# Designing an antibody Fv against an EfeO-type cupredoxin-like domain

The target is an EfeO-type cupredoxin-like domain-containing protein from Ktedonobacter sp.

Target sequence: MKVNVTLAEYTIVSSETHFHAGMTYYFVVANRGHVVHEFMIMPEKPDGSELPPDLQYKGQLIEIEQIAPGTTMTINYTFSSSAAGRYEIACQMRGHYLAGMKLPIRVTK

Starting Fv, numbered sequentially along each chain: VH: QVQLVESGGGVVQPGRSLRLSCAASGFTFRFYEMHWVRQAPGKGLEWVAVITLFGVVPYYADSVKGRFTISRDNSKNTLYLQMNSLRAEDTAVYYCARLTYYETTGGGYDSIWGQGTMVTVSS VL: DIQMTQSPSTLSASVGDRVTITCRASQSVRYYLAWYQQKPGKAPKLLIYKGSSLQSGVPLRFSGSGSGTEFTLTISSLQPDDFATYYCQQLSYNGTFGQGTKVEIK

Co-folded model of the target and the binder:
Amino acid sequence: MKVNVTLAEYTIVSSETHFHAGMTYYFVVANRGHVVHEFMIMPEKPDGSELPPDLQYKGQLIEIEQIAPGTTMTINYTFSSSAAGRYEIACQMRGHYLAGMKLPIRVTK
Amino acid sequence: QVQLVESGGGVVQPGRSLRLSCAASGFTFRFYEMHWVRQAPGKGLEWVAVITLFGVVPYYADSVKGRFTISRDNSKNTLYLQMNSLRAEDTAVYYCARLTYYETTGGGYDSIWGQGTMVTVSS
Amino acid sequence: DIQMTQSPSTLSASVGDRVTITCRASQSVRYYLAWYQQKPGKAPKLLIYKGSSLQSGVPLRFSGSGSGTEFTLTISSLQPDDFATYYCQQLSYNGTFGQGTKVEIK
């Protein structure tokens, strides 16, 4: 299933926010902003605070780092049944997460 | 030509306030994070603050949190530092800087520094 | 704040020497590390960005290496113009500088 994701300063828009374990998704990630962004799928943070550098990537499921402005990157991913839970699509470049580059998603069986 | 010009420095008593300005020209100001960096006479560089694009998220050194406020006006290509409750240890040359470490649509990995403006805090 | 510790604080060297300056971060800064040269009365000059990328116009005798918490600036053959103070800066979380390394003539 194709998933269109658009990154800008400081927004994330996704065509899907509910994912099923065992299904393969084709993430098409376009950076339509003016600076580099990341595409991460990681556990949803309980308070929405910016993590310190040593914790920023803990528990991540997907990462595309260094998506240049005006470019599009792709990644195929299949969620395992053990990944069921609450996650978010995020960019963790300095200040981007706090400025709004987080989008809640969920994975269900 | 890319240029940063600081202003607003001076001599003030402890406990007083100053507002520094930095006029930017020659580049697309809104595409860059902007920094304040200070250097006390005869001492090393001390990072003070950074503000993200569009002025949304500021970060401060622990030594100035709660006293200093960084801001920007992208329509005027101007960076500001509001310095409240000034102390003698705030005495330094204050630099406005564009310190870019990632790709932008505007380009430029260069570091751009102003000439600095002197702030002296003394009785 | 992420603490940046440079070593040594002062270094005496002769023209032609190989000079190595290290910078250690209190937590990972990945590759978001810059090196600067500063001479008295002047603004700092960028030498290295992203830990190892040489800035345009900087002599090839300068090189940077490392990632995470440990970084090195190397001058392969010291020249008279290289007697200056050198700073590392992390740009991962905020923008803290190391305390500086003064390179002096022996």
């Amino acid at each position: 299933m194709k998933v269109n994701v658009t990154l800008a300063e400081y927004t994330i828009v996704s065509s899907e926010t509910h994912f099923h374990a065992g299904m393969t998704y084709y993430f098409v990630v376009a950076n339509r902003g003016h600076v580099v962004h990341e595409f991460m799928i990681m556990p949803e943070k309980p308070d929405g605070s910016e993590l310190p550098p040593d914790l920023q990537y803990k528990g991540q499921l997907i990462e595309i780092e260094q998506i240049a402005p005006g470019t599009t990157m792709t990644i195929n991913y299949t969620f395992s049944s053990s990944a069921a839970g609450r996650y978010e699509i995020a960019c963790q470049m300095r200040g981007h997460y706090l400025a709004g580059m987080k989008l809640p998603i969920r994975v269900t069986k | 030509q890319v240029q940063l010009v600081e202003s607003g420095g001076g001599v003030v008593q402890p406990g007083r306030s100053l507002r520094l300005s930095c006029a930017a020209s020659g580049f697309t100001f809104r595409f860059y994070e902007m920094h304040w960096v200070r250097q006390a006479p005869g001492k090393g560089l001390e990072w003070v603050a950074v503000i993200t694009l569009f002025g949304v998220v500021p970060y401060y050194a622990d030594s100035v949190k709660g006293r200093f406020t960084i801001s920007r006006d992208n329509s005027k290509n101007t960076l500001y530092l509001q310095m409240n409750s000034l102390r003698a240890e705030d005495t330094a040359v204050y630099y406005c800087a564009r310190l870019t470490y990632y790709e932008t649509t505007g380009g430029g990995y260069d570091s751009i520094w102003g000439q600095g403006t002197m702030v002296t805090v003394s009785s | 704040d992420i603490q940046m510790t440079q070593s040594p604080s002062t270094l005496s060297a002769s023209v032609g020497d190989r000079v190595t300056i290290t910078c250690r971060a209190s937590q990972s800064v990945r590759y978001y590390l810059a090196w600067y040269q500063q001479k008295p009365g002047k603004a700092p000059k960028l030498l290295i960005y992203k830990g190892s990328s040489l800035q345009s116009g900087v002599p090839l005798r300068f090189s940077g290496s490392g990632s995470g918490t440990e970084f090195t600036l190397t001058i392969s053959s010291l020249q008279p113009d290289d007697f200056a103070t050198y700073y590392c800066q992390q740009l991962s979380y905020n923008g803290t500088f190391g305390q500086g390394t003064k390179v002096e003539i022996k």

All structures and binding effects described here are computed, not measured.

## Design 1: heavy-chain T52I and light-chain Y32W

What happens when threonine becomes isoleucine and tyrosine becomes tryptophan?

Result: The predicted effect is positive, and this design becomes the template. Heavy-chain T52 only grazes the target, whereas I52 rests against its Y10 and G95, plausibly burying more nonpolar surface. Light-chain W32 stays against target M93 and trades tyrosine's hydrogen bond to target Q66 for packing, while light-chain K50 gains a hydrogen bond to that glutamine. Some heavy-chain packing is lost elsewhere, and neither mutation can be credited alone.

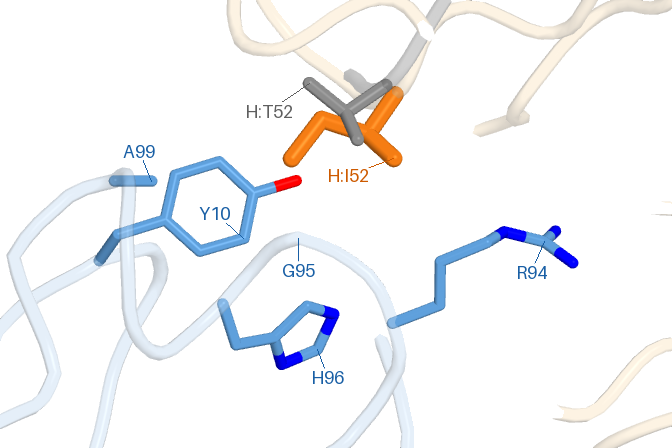
Heavy-chain T52I, old side chain gray and new orange, with target Y10, R94, G95 and A99 in blue. Here and below, any dashes link polar atoms that lie close in one sampled model; only those that persist from model to model count as bonds in the text.

## Design 2: heavy-chain L53P

How does proline fare in place of this CDR-H2 leucine?

Result: The predicted effect is strongly positive, so P53 joins the template. It loses leucine's contact with target E9 but keeps the backbone hydrogen bond to target Y10 and the packing against V35. Heavy-chain F54 now reaches target H34, while heavy-chain V56 leaves target Y10. These exchanges hardly explain so large a gain; proline may stiffen the loop in a suitable shape.

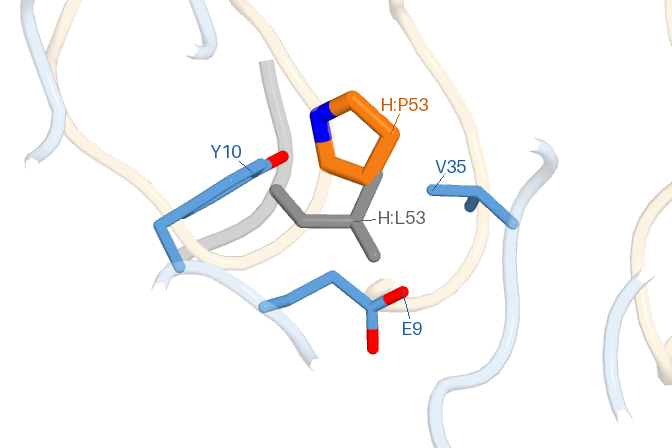
Heavy-chain L53P beside target E9, Y10 and V35.

## Design 3: heavy-chain V57T

What comes of exchanging a methyl group for a hydroxyl?

Result: The predicted effect is negative, and the template stands. Valine lies against target G95, L98 and A99; threonine merely brushes G95 and A99. The two are similar in size, so this nonpolar patch probably disfavors the added polarity.

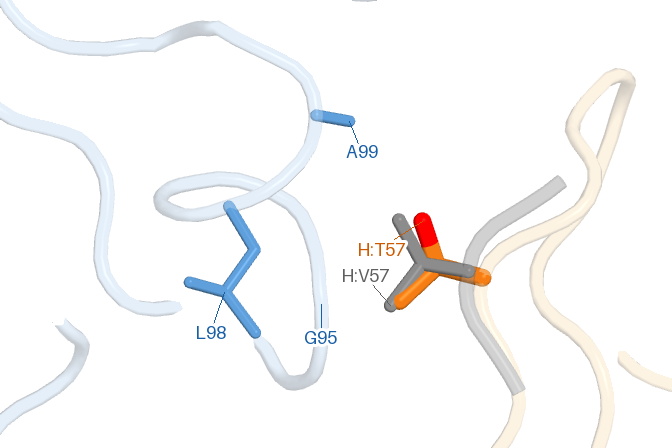
Heavy-chain V57T beside target G95, L98 and A99.

## Design 4: heavy-chain F54T and T105I

What if one loop gains a threonine and another loses one?

Result: The pair has a negative predicted effect and is dropped. Heavy-chain F54 covers target E9 and H34, but T54 only skims target Y10. Heavy-chain I105 preserves the backbone hydrogen bond and packing with target H34 and adds contact with P69. The missing ring seems the likelier cause, though it is not isolated.

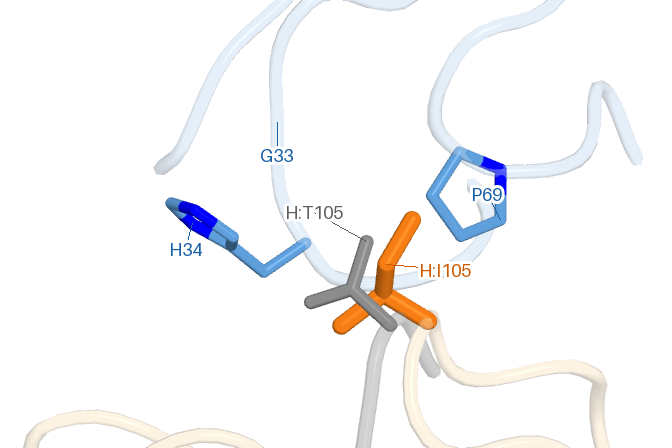
Heavy-chain T105I with target G33, H34 and P69.

## Design 5: light-chain S28E and R30T

How does the target respond to a more acidic CDR-L1?

Result: The predicted effect is negative; neither mutation is kept. Light-chain position 28 stays peripheral either way. Light-chain R30, however, forms salt bridges with target E38 and E65 and hydrogen-bonds to Y57, while T30 makes no lasting contact. This acidic patch appears to favor a long, positively charged partner.

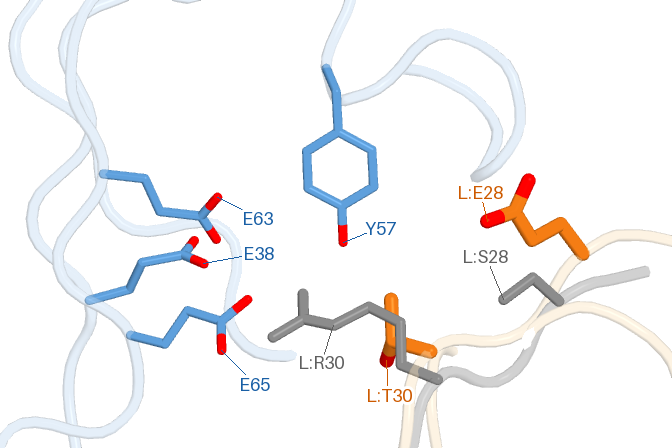
Light-chain R30T and S28E with target E38, Y57, E63 and E65.

## Design 6: light-chain Q27L and L91Q

What follows when glutamine and leucine trade places?

Result: With a positive predicted effect, both mutations enter the template. Light-chain L27 gives up only faint contacts with target P53 and D54. Light-chain Q91 retains leucine's backbone hydrogen bond to target R94 and adds a side-chain bond. An amide suits arginine's hydrogen-bond donors, which may explain the gain, although the mutations are not separated.

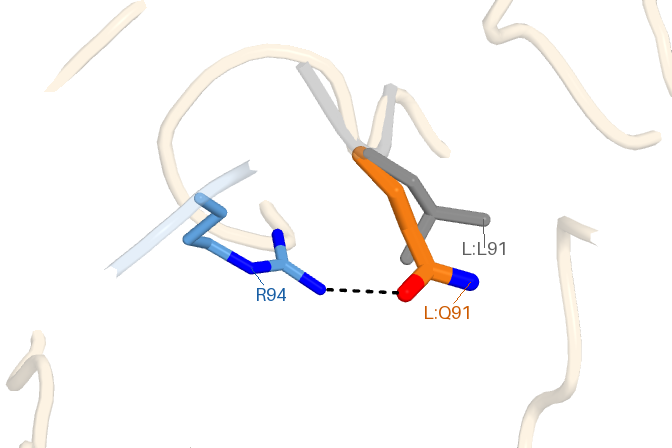
Light-chain L91Q beside target R94.

## Design 7: heavy-chain Y101S

What does trimming this CDR-H3 tyrosine to serine do?

Result: The predicted effect is neutral, and the template keeps tyrosine. Its ring leans on target R94, whereas serine has no stable contact; light-chain L27 meanwhile meets target D54. The arginine's other partners may make this ring dispensable.

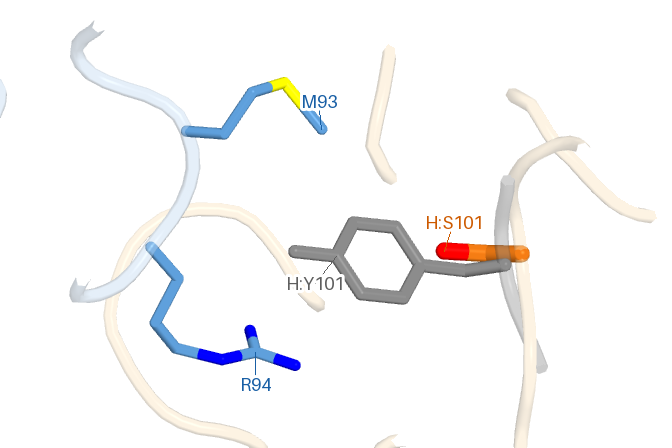
Heavy-chain Y101S with target M93 and R94.

## Design 8: heavy-chain V57Y and Y102F

What if CDR-H2 gains a ring while CDR-H3 loses a hydroxyl?

Result: The predicted effect is negative, leaving the template unchanged. Heavy-chain Y57 still contacts target L98 and A99 and adds a hydrogen bond to the L98 backbone, but loses G95. Heavy-chain F102 holds target V36 and M93 but not V35. Light-chain R30 also loses its salt bridge to target E38. The bulkier side chain may shift the fit, but either mutation could contribute.

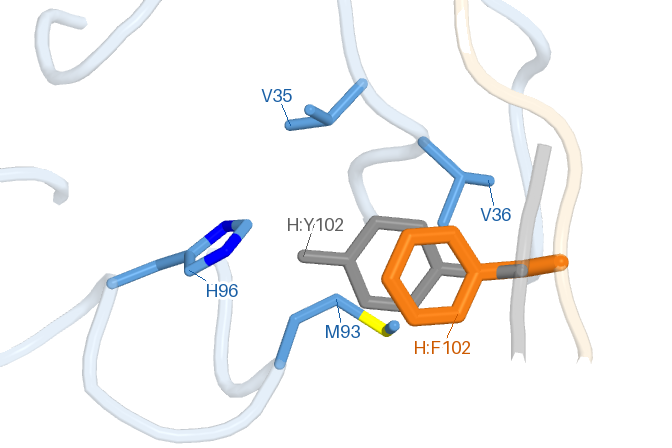
Heavy-chain Y102F with target V35, V36, M93 and H96.

## Design 9: heavy-chain Y102S

How does serine fare at this position?

Result: Its predicted effect is negative, so tyrosine stays. The ring sits against target V35, V36 and M93, a hydrophobic surface that serine scarcely reaches. Backbone hydrogen bonds from heavy-chain E103 and T105 to target V36 and H34 also disappear, as does contact between heavy-chain V50 and target R94. The ring probably helps position the whole loop.

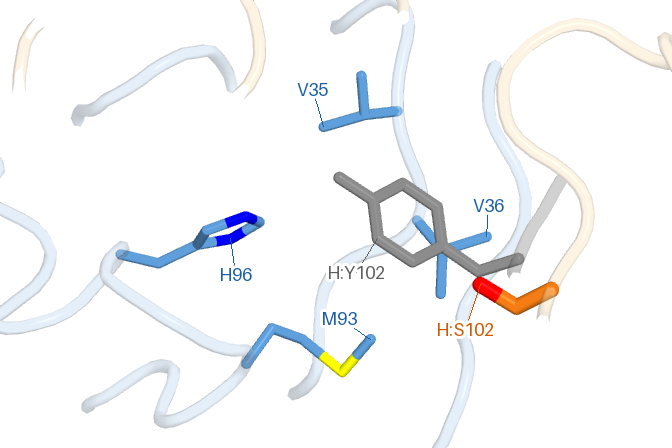
Heavy-chain Y102S with target V35, V36, M93 and H96.

## Design 10: heavy-chain Y59E and Y102L

What happens when these tyrosines become glutamate and leucine?

Result: The predicted effect is strongly negative, and both mutations are discarded. In the template, heavy-chain Y59 lies against target E50, R94 and G95, hydrogen-bonding to E50 and the G95 backbone, while heavy-chain Y102 covers its hydrophobic patch. The new design cannot be placed reliably, so its contacts are unknown. Repulsion between the new glutamate and target E50 is one possible cause, and loss of the rings is another.

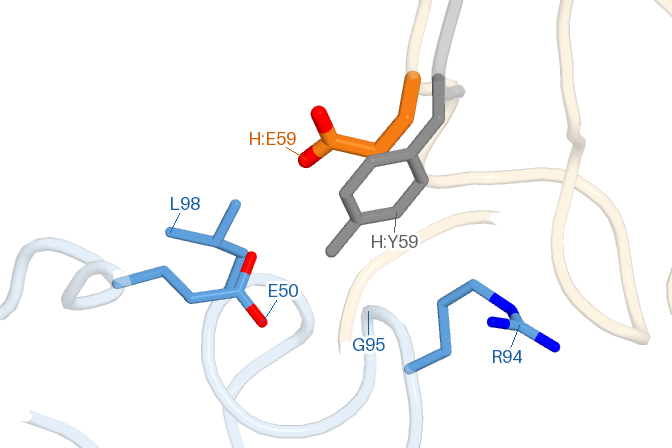
Heavy-chain Y59E with target E50, R94, G95 and L98.

## Design 11: heavy-chain Y102F and light-chain N94Y

How does phenylalanine do alongside a new CDR-L3 tyrosine?

Result: Together they have a negative predicted effect and are set aside. Heavy-chain F102 retains contact with target V35, V36 and M93, and light-chain Y94 retains the backbone hydrogen bond to target R94. The contacts do not explain the decline or show which mutation causes it.

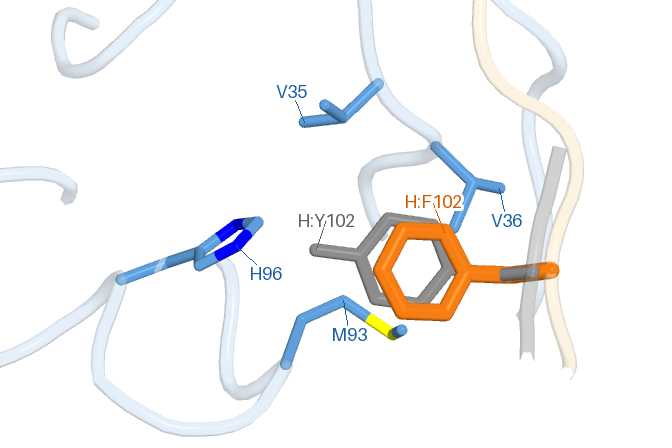
Heavy-chain Y102F beside target V35, V36, M93 and H96.

## Design 12: heavy-chain Y101F

What does removing just the hydroxyl do here?

Result: The predicted effect is neutral, and the template stands. Phenylalanine does not maintain tyrosine's contact with target R94. As with serine, the loss costs little, suggesting a tolerant position.

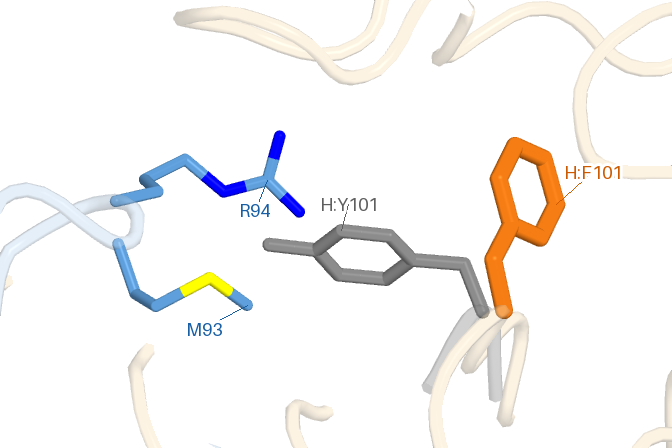
Heavy-chain Y101F with target M93 and R94.

## Design 13: heavy-chain I52T and light-chain Q91L

What if these positions return to their starting residues?

Result: The predicted effect is negative, so isoleucine and glutamine remain. Heavy-chain T52 touches target G95 but loses Y10, and light-chain L91 keeps only the backbone hydrogen bond to target R94. New contacts elsewhere, including heavy-chain V56 with target Y10 and A99, apparently do not compensate. This supports the template's pair without apportioning credit.

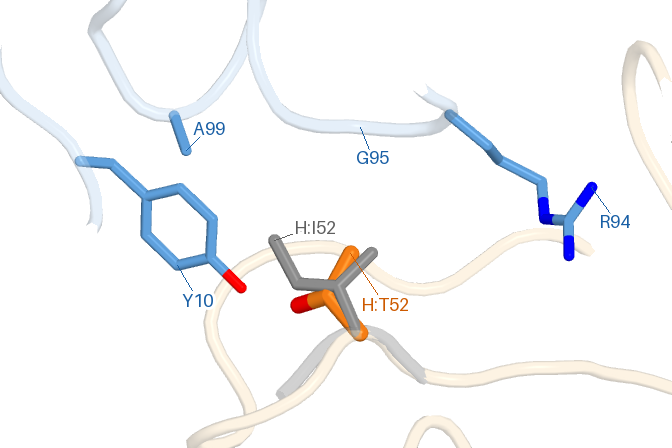
Heavy-chain I52T with target Y10, R94, G95 and A99.

## Design 14: heavy-chain Y102N

How does an amide compare with the aromatic ring?

Result: Asparagine has a negative predicted effect and is not kept. It contacts target V36 and M93 but loses V35. As with serine, the backbone hydrogen bonds from heavy-chain E103 and T105 vanish, strengthening the inference that a small polar residue cannot support this loop.

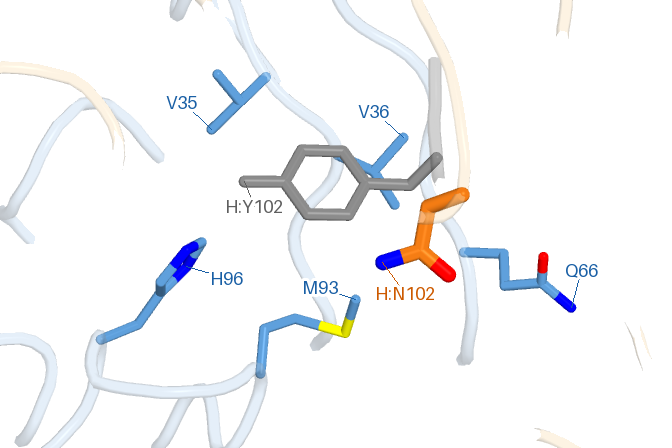
Heavy-chain Y102N with target V35, V36, Q66, M93 and H96.

## Design 15: heavy-chain T105S

What changes when this threonine loses its methyl group?

Result: The predicted effect is neutral, and the template retains threonine. Serine preserves the packing and backbone hydrogen bond with target H34 and adds a side-chain bond. That extra bond may simply replace one made to water.

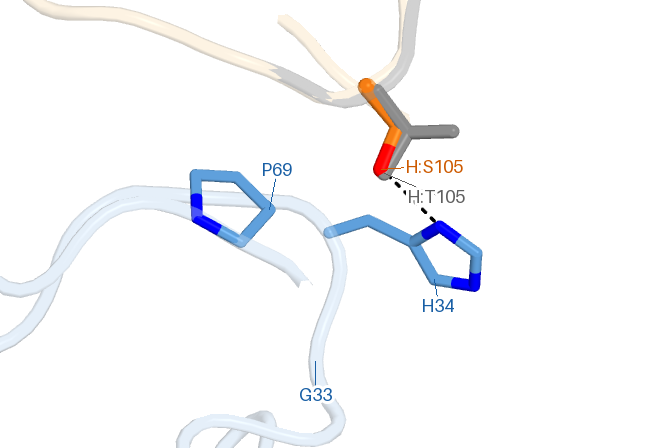
Heavy-chain T105S with target G33, H34 and P69.

## Design 16: heavy-chain F31S

What does serine do in place of this CDR-H1 phenylalanine?

Result: The predicted effect is negative, so phenylalanine stays. Its ring rests against target H34, while serine only brushes H34 and V35. The histidine's flat ring probably benefits from a broad neighbor.

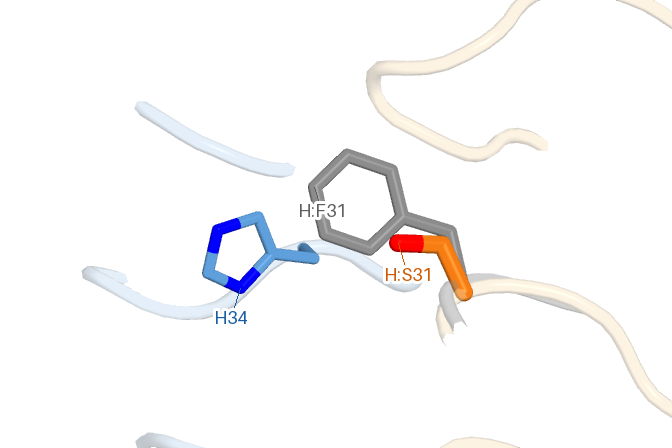
Heavy-chain F31S beside target H34.

## The final design and what this target favors

The best overall is design 6, carrying heavy-chain T52I and L53P with light-chain Q27L, Y32W and L91Q. Relative to the start, the predicted effect is strongly positive, and the interface is modelled with confidence.

Final sequence: VH: QVQLVESGGGVVQPGRSLRLSCAASGFTFRFYEMHWVRQAPGKGLEWVAVIIPFGVVPYYADSVKGRFTISRDNSKNTLYLQMNSLRAEDTAVYYCARLTYYETTGGGYDSIWGQGTMVTVSS VL: DIQMTQSPSTLSASVGDRVTITCRASLSVRYWLAWYQQKPGKAPKLLIYKGSSLQSGVPLRFSGSGSGTEFTLTISSLQPDDFATYYCQQQSYNGTFGQGTKVEIK

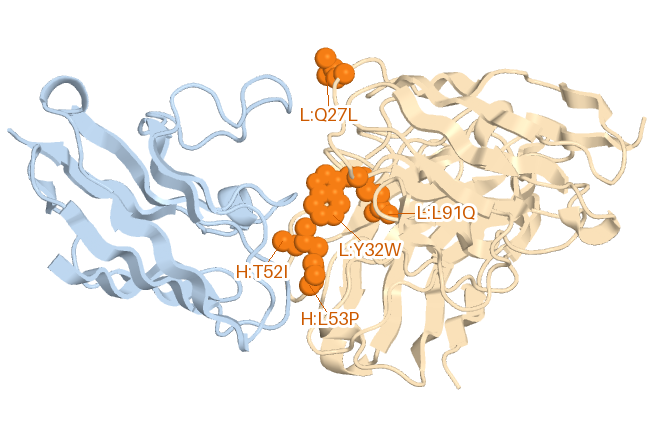
The final complex, with the target pale blue, the binder pale orange and side chains that differ from the start as orange spheres.

The predictions favor polar partners around target R94: a salt bridge from heavy-chain E33, an amide at light-chain 91 and hydrogen bonds from the CDR-L3 backbone. They also favor light-chain R30 opposite target E38 and E65, with light-chain Y31, W32 and K50 surrounding target Q66.

On the heavy chain, they favor proline at 53, the clearest single gain, and branched nonpolar residues at 52 and 57. Aromatic rings are preferred at 31 and probably 54, against target H34. Tyrosine appears suited to heavy-chain 59, where it both packs and hydrogen-bonds, and to 102, where it seems to support CDR-H3's backbone pairing with target H34 and V36. Heavy-chain 101 tolerates serine or phenylalanine, and 105 tolerates serine.

The predictions argue against small polar residues at heavy-chain 31, 57 and 102. On the less certain evidence of paired mutations, they also discourage extra bulk at heavy-chain 57, an acid at heavy-chain 59 and loss of the positive charge at light-chain 30.